# A minibinder against a Collinsella leucine-rich repeat protein

The surface that the binder covers is built mainly from beta strands, with loops and short helices along its border. It offers exposed backbone near the C-terminus, a patch of aromatic and aliphatic side chains, and a rim of charged residues. It belongs to the target, a BspA family leucine-rich repeat surface protein from Collinsella, of which the sequence here may be a single domain.

Target sequence: MPVRRSDPIDLSKLDTSDCTTLEGMFRGCSSVTELFDLDRLDTSNVENTSYMFLNCLTLKAVSILGWEASGITDVDQMLSGCSTYILATEEQREFLNKITGSTQHGIWTRNLS

Starting design, a minibinder of 71 residues: LSARERRILEQFRRAVSEALKPFAKSGNDIIVDVEGGELVIEIDESVFTDEEMYRIDKSIQRTILEVLRQN

A model of the two together, with the target as the first chain:
């Protein structure tokens, strides 16, 4: 579902509950600065996020706080060409390590006690 | 961690702490701090409903983006 023109994108009406892949979903969206309700995407059946944000050159921050990430095994180049802050939980740390490698992304953890 | 990065993290800490004050029900149920070069937000989930957590998460996201737009 490529989006090219507006700085903020509102995902609140998108239903991904049956999706097994989000591969390349925002690939090349170089003018997008914000993705509203990205954290609300249902990722419970998602296995593949490869290239999802490839070359999102102006994306400032993403939230994955609501993502079920344990089933996501394919993350090739998910954030290549994207220098974004990531808002996540400590439970998602293994996923974060896979998609960021060792450097370059600001990570913000929201943890429930 | 560069001086610029430390300054930005402190801006985030202050802004998020201020933005979340209206949600707090006691002095300890929301704690915002900087640890190891990361902003860490700790929330006592037993205090907040799912709807309140949604609003808190949206307030965090909006606040982060507002600080980033200023820098």
């Amino acid at each position: 579902m490529p989006v090219r023109r507006s700085d903020p994108i509102d995902l609140s009406k998108l239903d991904t509950s049956d999706c097994t892949t989000l591969e390349g979903m925002f690939r090349g969206c170089s003018s997008v600065t914000e993705l509203f309700d990205l954290d609300r995407l249902d990722t419970s059946n998602v296995e593949n996020t490869s290239y999802m944000f490839l070359n999102c050159l102006t994306l400032k921050a993403v939230s994955i706080l609501g993502w079920e990430a344990s089933g996501i095994t394919d993350v090739d180049q998910m954030l290549s060409g994207c220098s974004t802050y990531i808002l996540a939980t400590e439970e998602q740390r293994e996923f974060l390590n896979k998609i960021t490698g060792s450097t370059q992304h600001g990570i913000w953890t929201r943890n429930l006690s | 961690l560069s001086a610029r990065e430390r300054r930005i993290l402190e801006q985030f800490r202050r802004a998020v702490s201020e933005a979340l004050k209206p949600f707090a029900k006691s002095g300890n149920d929301i704690i915002v701090d900087v640890e190891g070069g990361e902003l860490v937000i700790e929330i006592d989930e037993s205090v907040f409903t799912d709807e309140e957590m949604y609003r808190i998460d949206k307030s965090i996201q909006r606040t982060i983006l507002e600080v980033l737009r200023q820098n």

Every structure and every effect described here is a prediction, and none rests on a binding measurement.

In the starting design, the binder's second strand pairs with the target's C-terminal segment through backbone hydrogen bonds, its second helix lies across the adjoining surface, and its first helix adds an aromatic contact. Each variant is made from the best design so far, called the current lead, and is compared with it. The starting design is the first lead.

1. Asp44Ser changes a binder loop residue just after the second strand, where the aspartate only grazes target Ser113. The mutation is expected to make little difference, and the lead is unchanged. Serine makes the same faint contact, which suggests that the negative charge contributes little at this edge of the interface.

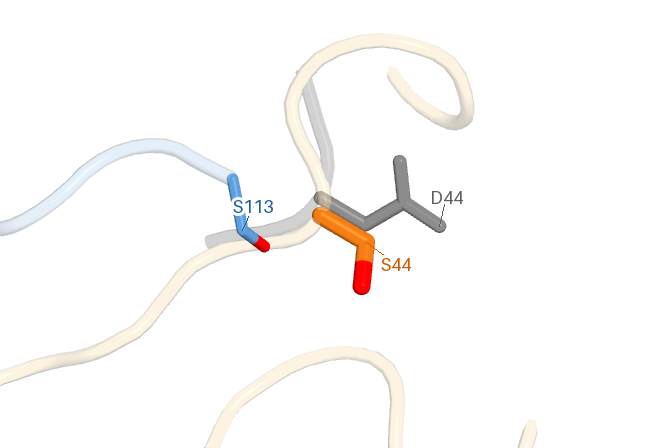
Binder mutation Asp44Ser is shown beside target Ser113, with the old side chain in gray, the new one in orange and the target in blue. Here and below, any dashes link polar atoms that lie close in one sampled model; only those that persist from model to model count as bonds in the text.

2. Arg69Lys falls near the end of the binder's second helix, where arginine forms a salt bridge with target Glu34. Predicted binding stays about the same, so arginine is kept. Lysine preserves the bridge, and either positive side chain seems adequate. Elsewhere, binder Tyr54 loses its hydrogen bond to target Arg40 with no evident net cost.

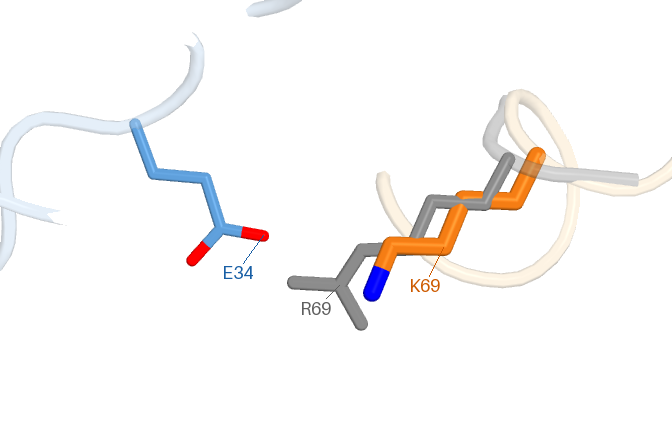
Binder mutation Arg69Lys is shown with target Glu34.

3. Ile41Leu alters the binder's second strand. The isoleucine makes backbone hydrogen bonds with target Thr109 and Asn111 and rests against Arg110. This exchange is expected to hurt and is not kept. Leucine retains only the pairing with Thr109. Beta-branched residues such as isoleucine favor extended backbone, so moving the branch one carbon outward may loosen both the strand pairing and the side-chain fit.

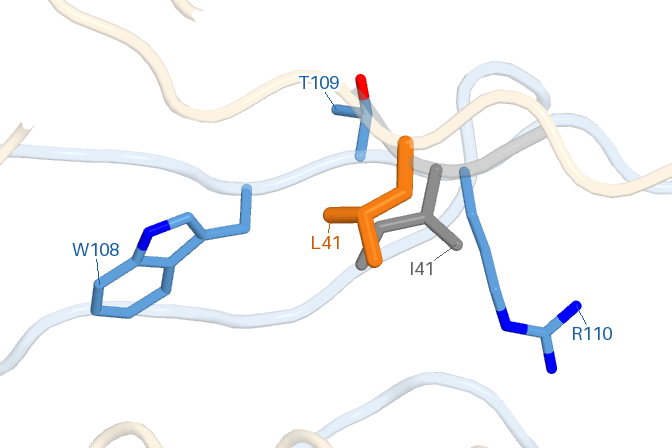
Binder mutation Ile41Leu is shown with target Trp108, Thr109 and Arg110.

4. Glu38Met lies earlier in the same strand, where glutamate forms a salt bridge with target Arg93 and leans on Ile107. Methionine is expected to hurt, and the lead stands. The variant cannot be placed reliably on the target, so its contacts are unknown. A plausible cause is the loss of the charge pair, which a neutral side chain cannot supply.

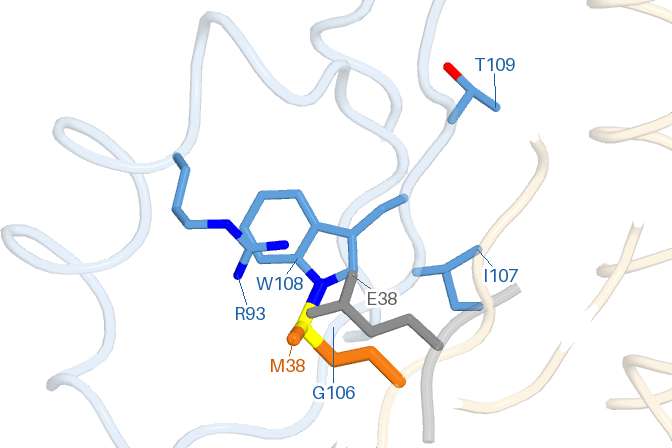
Binder mutation Glu38Met is shown with target Arg93 and the segment from Gly106 to Thr109.

5. Phe12Gln replaces a ring on the binder's first helix that sits against target Tyr85 and Trp108. It is expected to hurt, so phenylalanine stays. Glutamine manages only a light touch on Tyr85. A flexible, polar amide is probably a poor substitute for a broad nonpolar face among these aromatic residues.

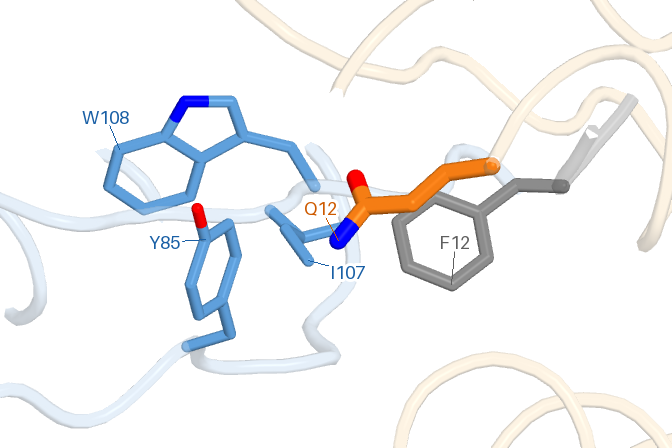
Binder mutation Phe12Gln is shown with target Tyr85, Ile107 and Trp108.

6. Leu68Tyr is on the binder's second helix, where leucine contacts target Tyr85. The larger residue is expected to hurt and is dropped. No dependable bound arrangement emerges, so contacts cannot explain the result. The rigid phenol ring may simply need more room than this site has.

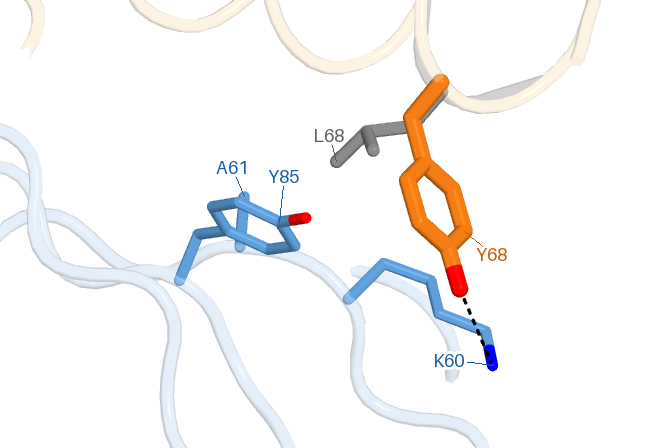
Binder mutation Leu68Tyr is shown with target Lys60, Ala61 and Tyr85.

7. Ile60Lys changes a residue of the binder's second helix that just brushes target Leu87 and Arg110. It is expected to hurt greatly, and isoleucine remains. The binder's position on the target becomes uncertain. Lysine may bring a charge into nonpolar surroundings and close to the positive Arg110, or it may disturb the binder's own core. Sparse contact with the target does not mean that a position is free to vary.

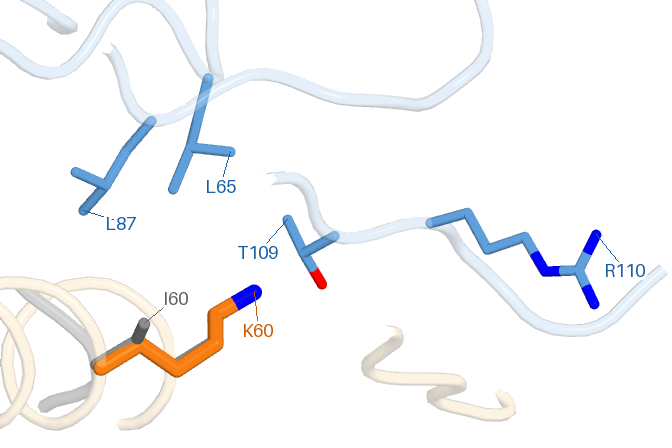
Binder mutation Ile60Lys is shown with target Leu65, Leu87, Thr109 and Arg110.

8. Gln61Leu affects the next residue of that helix. Glutamine hydrogen-bonds to target Asp39 and Ser63 and also lies against the serine. The mutation is expected to help greatly, and this variant becomes the current lead. Leucine settles against target Phe36, Ala61 and Val62. Burying this nonpolar patch probably yields more than the old hydrogen bonds, which must compete with water. Nearby binder residues adjust too: Tyr54 moves its hydrogen bond from target Arg40 to Asp37, Arg62 meets target Phe36, and Asp57 comes close to the similarly charged target Asp39.

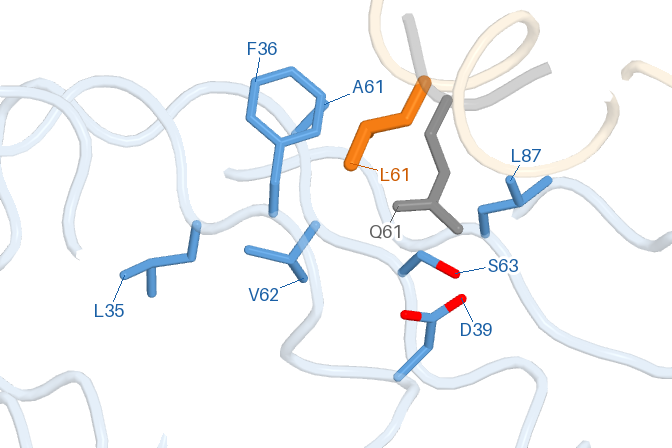
Binder mutation Gln61Leu is shown with target residues including Phe36, Asp39, Ala61, Val62 and Ser63.

9. Leu61Arg exchanges the binder's new leucine, in contact with target Phe36, Ala61 and Val62, for a long cationic side chain. Arginine is expected to hurt severely, so leucine is retained. The modelled complex is too uncertain to give contacts. Although acidic target residues lie nearby, the patch itself is nonpolar, and stripping water from a charged group to put it there is likely to be costly.

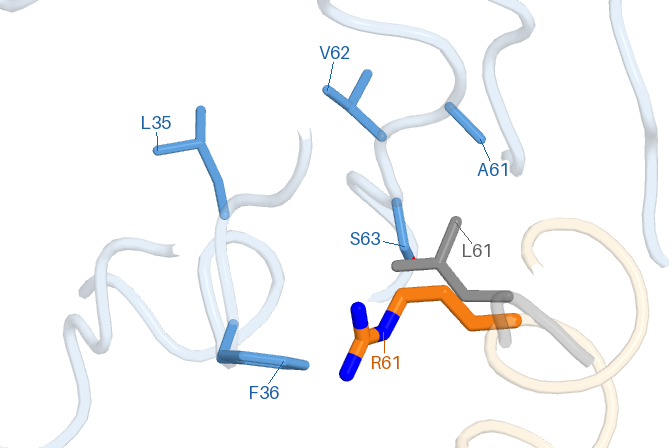
Binder mutation Leu61Arg is shown with target Leu35, Phe36, Ala61, Val62 and Ser63.

10. Phe12Tyr adds a hydroxyl to the ring on the binder's first helix, which in the current lead rests on target Tyr85. The addition is expected to hurt and is not carried forward. The ring now meets target Trp108 instead. Binder Ile41 and Met53 gain contacts with target Arg110 and Leu112, respectively, and binder Ile43 pairs with the backbone of target Ser113. These gains apparently fail to compensate, suggesting that the ring's fit against Tyr85 matters more.

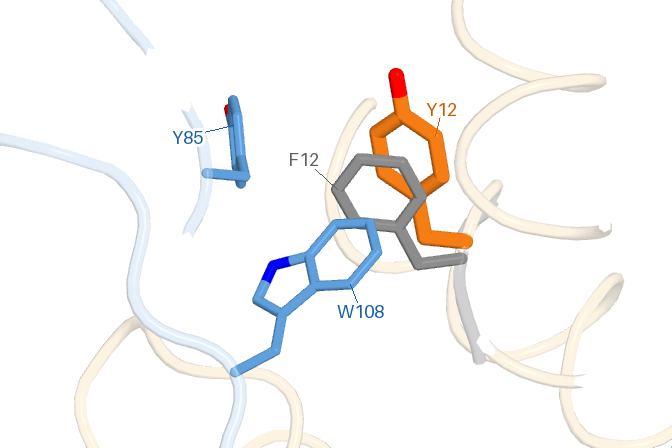
Binder mutation Phe12Tyr is shown with target Tyr85 and Trp108.

11. Leu61Thr puts a short, hydroxyl-bearing residue where the binder's leucine covers target Phe36, Ala61 and Val62. This is expected to hurt a great deal, and the lead holds. Threonine leaves that patch and only skims target Ser63 and Leu87. It probably lacks the necessary reach and nonpolar surface, and its beta branch is also less suited to a helix.

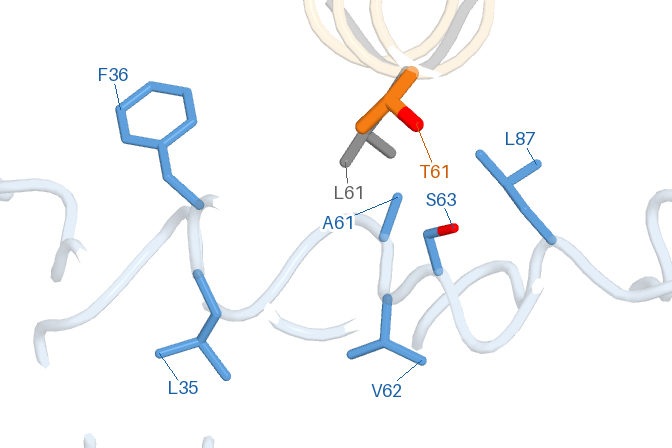
Binder mutation Leu61Thr is shown with target residues including Phe36, Ala61, Val62, Ser63 and Leu87.

12. Glu42Ile is in the binder's second strand, at a position with no consistent target contact in the current lead. The expected effect is neutral, and glutamate stays. Isoleucine does lie against target Arg110 and Leu112, but the contacts do not explain why this brings no benefit. Added contact alone is not evidence of a better design.

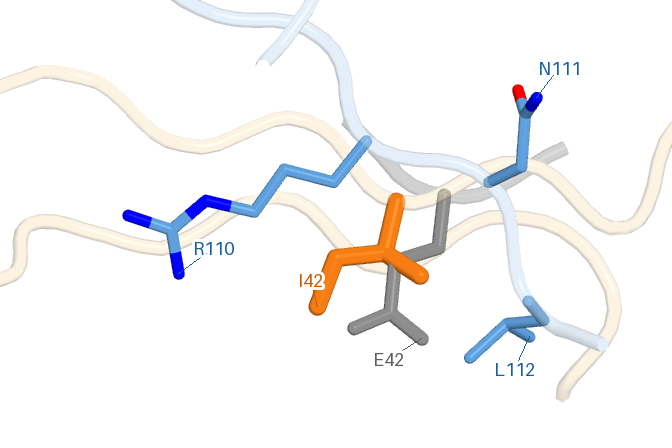
Binder mutation Glu42Ile is shown with target Arg110, Asn111 and Leu112.

13. Leu61Ala trims the binder side chain that spans target Phe36, Ala61 and Val62 to a methyl group. The truncation is expected to hurt badly and is discarded. Alanine reaches only Phe36. Binder Tyr54 loses its hydrogen bond to target Asp37, while binder Ile41 gains contact with target Arg110 and binder Ile43 pairs with target Ser113. Since alanine is nonpolar and forms helices well, leucine's advantage most likely comes from being large enough to cover the patch.

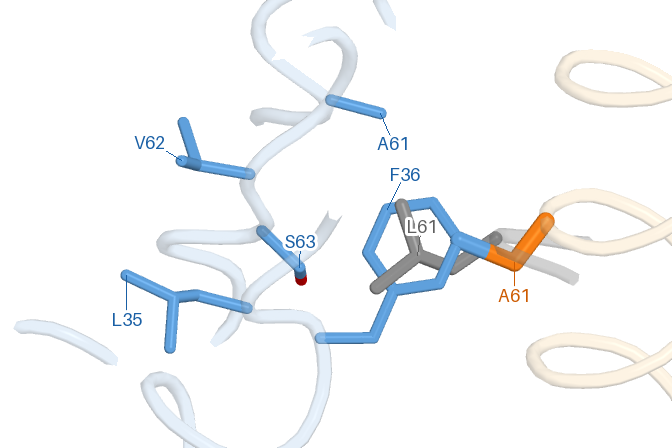
Binder mutation Leu61Ala is shown with target Leu35, Phe36, Ala61, Val62 and Ser63.

14. Asp57Gly removes a side chain from the binder's second helix. The aspartate, which bridges to target Arg110 in the starting design, now sits near target Asp39 and against target Leu65. Its removal is expected to help greatly, giving a new lead that carries Gln61Leu+Asp57Gly. Glycine has only glancing contact with target Leu65 and Leu87. Elsewhere, binder Glu35 gains a salt bridge to target Arg110, binder Glu42 lies against the same arginine, and binder Val40 meets target Trp108. Relief of repulsion between the aspartates is a likely reason, and the freed space may let the binder reseat itself. Together these seem to outweigh glycine's usual cost in a helix.

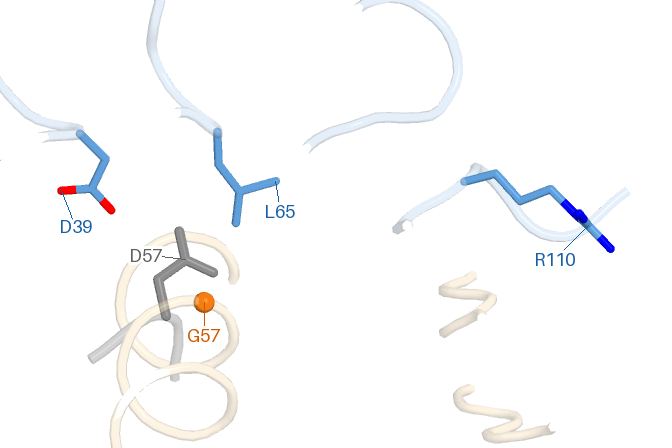
Binder mutation Asp57Gly is shown with target Asp39, Leu65 and Arg110.

15. Phe12Gly removes a side chain from the binder's first helix, the ring that contacts target Tyr85. Here glycine is expected to hurt greatly, and the lead is unchanged. The position no longer holds any lasting contact with the target. Binder Glu42 also stops resting against target Arg110, although binder Leu65 gains contact with target Lys60. The missing ring probably leaves a gap, and the more flexible backbone may weaken the helix.

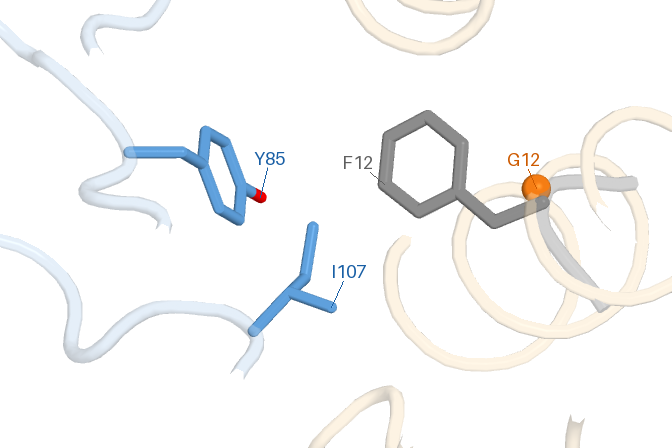
Binder mutation Phe12Gly is shown with target Tyr85 and Ile107.

16. Glu42Arg reverses a charge on the binder's second strand. In the current lead, this glutamate lies along target Arg110 and Leu112 and forms a salt bridge with the former. The reversal is expected to hurt severely and is not adopted. Arginine touches the same residues but puts a positive charge beside Arg110, and binder Val40 loses contact with target Trp108 and Arg110. Attraction has probably turned to repulsion. The neutral Glu42Ile result comes from an earlier lead without this bridge, so it cannot tell us what the bridge alone is worth.

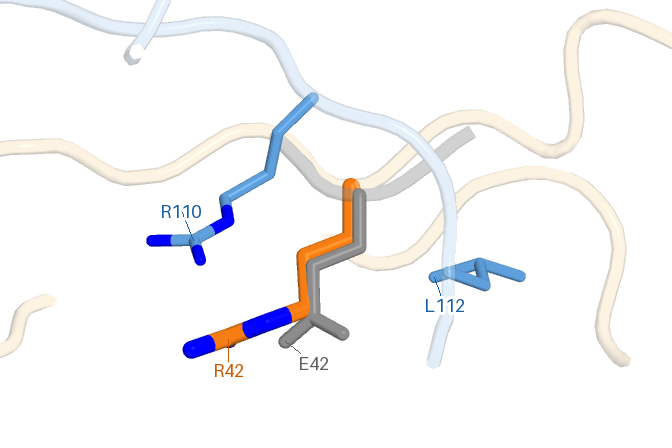
Binder mutation Glu42Arg is shown with target Arg110 and Leu112.

17. Phe12Leu substitutes an aliphatic side chain for the binder ring that rests on target Tyr85. Leucine is expected to hurt, so phenylalanine is kept. The new residue merely brushes target Ile107. Binder Lys58 gains a hydrogen bond to the backbone of target Phe36 and binder Leu65 reaches target Lys60, while binder Ile43 loses contact with target Thr109. Hydrophobicity alone seems insufficient, as every replacement tried at this position gives up the close fit against Tyr85.

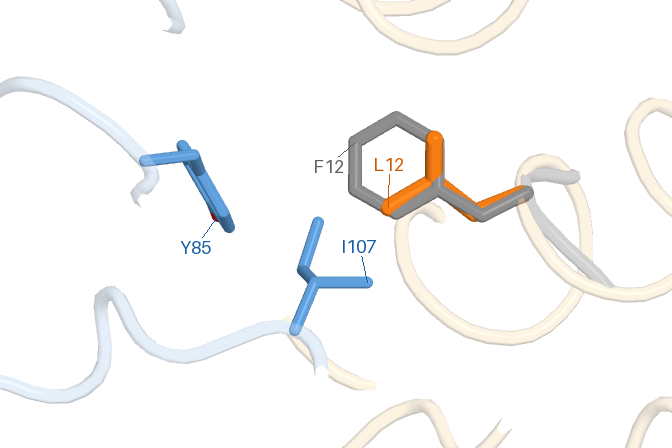
Binder mutation Phe12Leu is shown with target Tyr85 and Ile107.

The best design overall is Gln61Leu+Asp57Gly. It is predicted to bind far better than the starting design, and its interface is modelled with confidence.

Final sequence: LSARERRILEQFRRAVSEALKPFAKSGNDIIVDVEGGELVIEIDESVFTDEEMYRIGKSILRTILEVLRQN

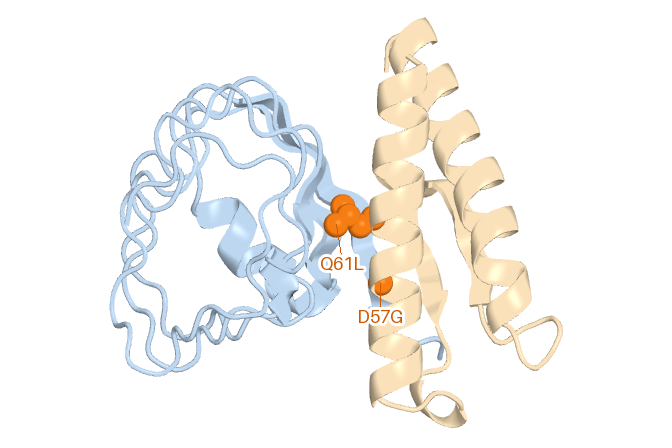
The whole final complex is shown with the target in pale blue, the binder in pale orange and the mutated positions of Gln61Leu+Asp57Gly as orange spheres.

The predictions favor a binder that combines strand pairing with well-fitted nonpolar contacts. In the final model, binder Leu39, Ile41 and Ile43 make backbone hydrogen bonds along target Trp108, Arg110 and Leu112, a register shifted from that of the starting design. At binder position 41, beta-branched isoleucine is preferred to leucine, at least in the starting arrangement. Acidic side chains suit the target's arginines, with binder Glu38 facing Arg93 and binder Glu35 and Glu42 facing Arg110.

On the binder's helices, the predictions favor leucine at position 61 for the nonpolar patch around target Ala61 and Val62, and phenylalanine at 12 and leucine at 68 against target Tyr85. They also favor isoleucine at 60 and glycine over aspartate at 57, though no other residue is tried there. They argue against short, polar or charged side chains at binder position 61, positive charge at 42 or 60, a bulky ring at 68, loss of the acid at 38 or the phenylalanine at 12, and a negative charge close to target Asp39.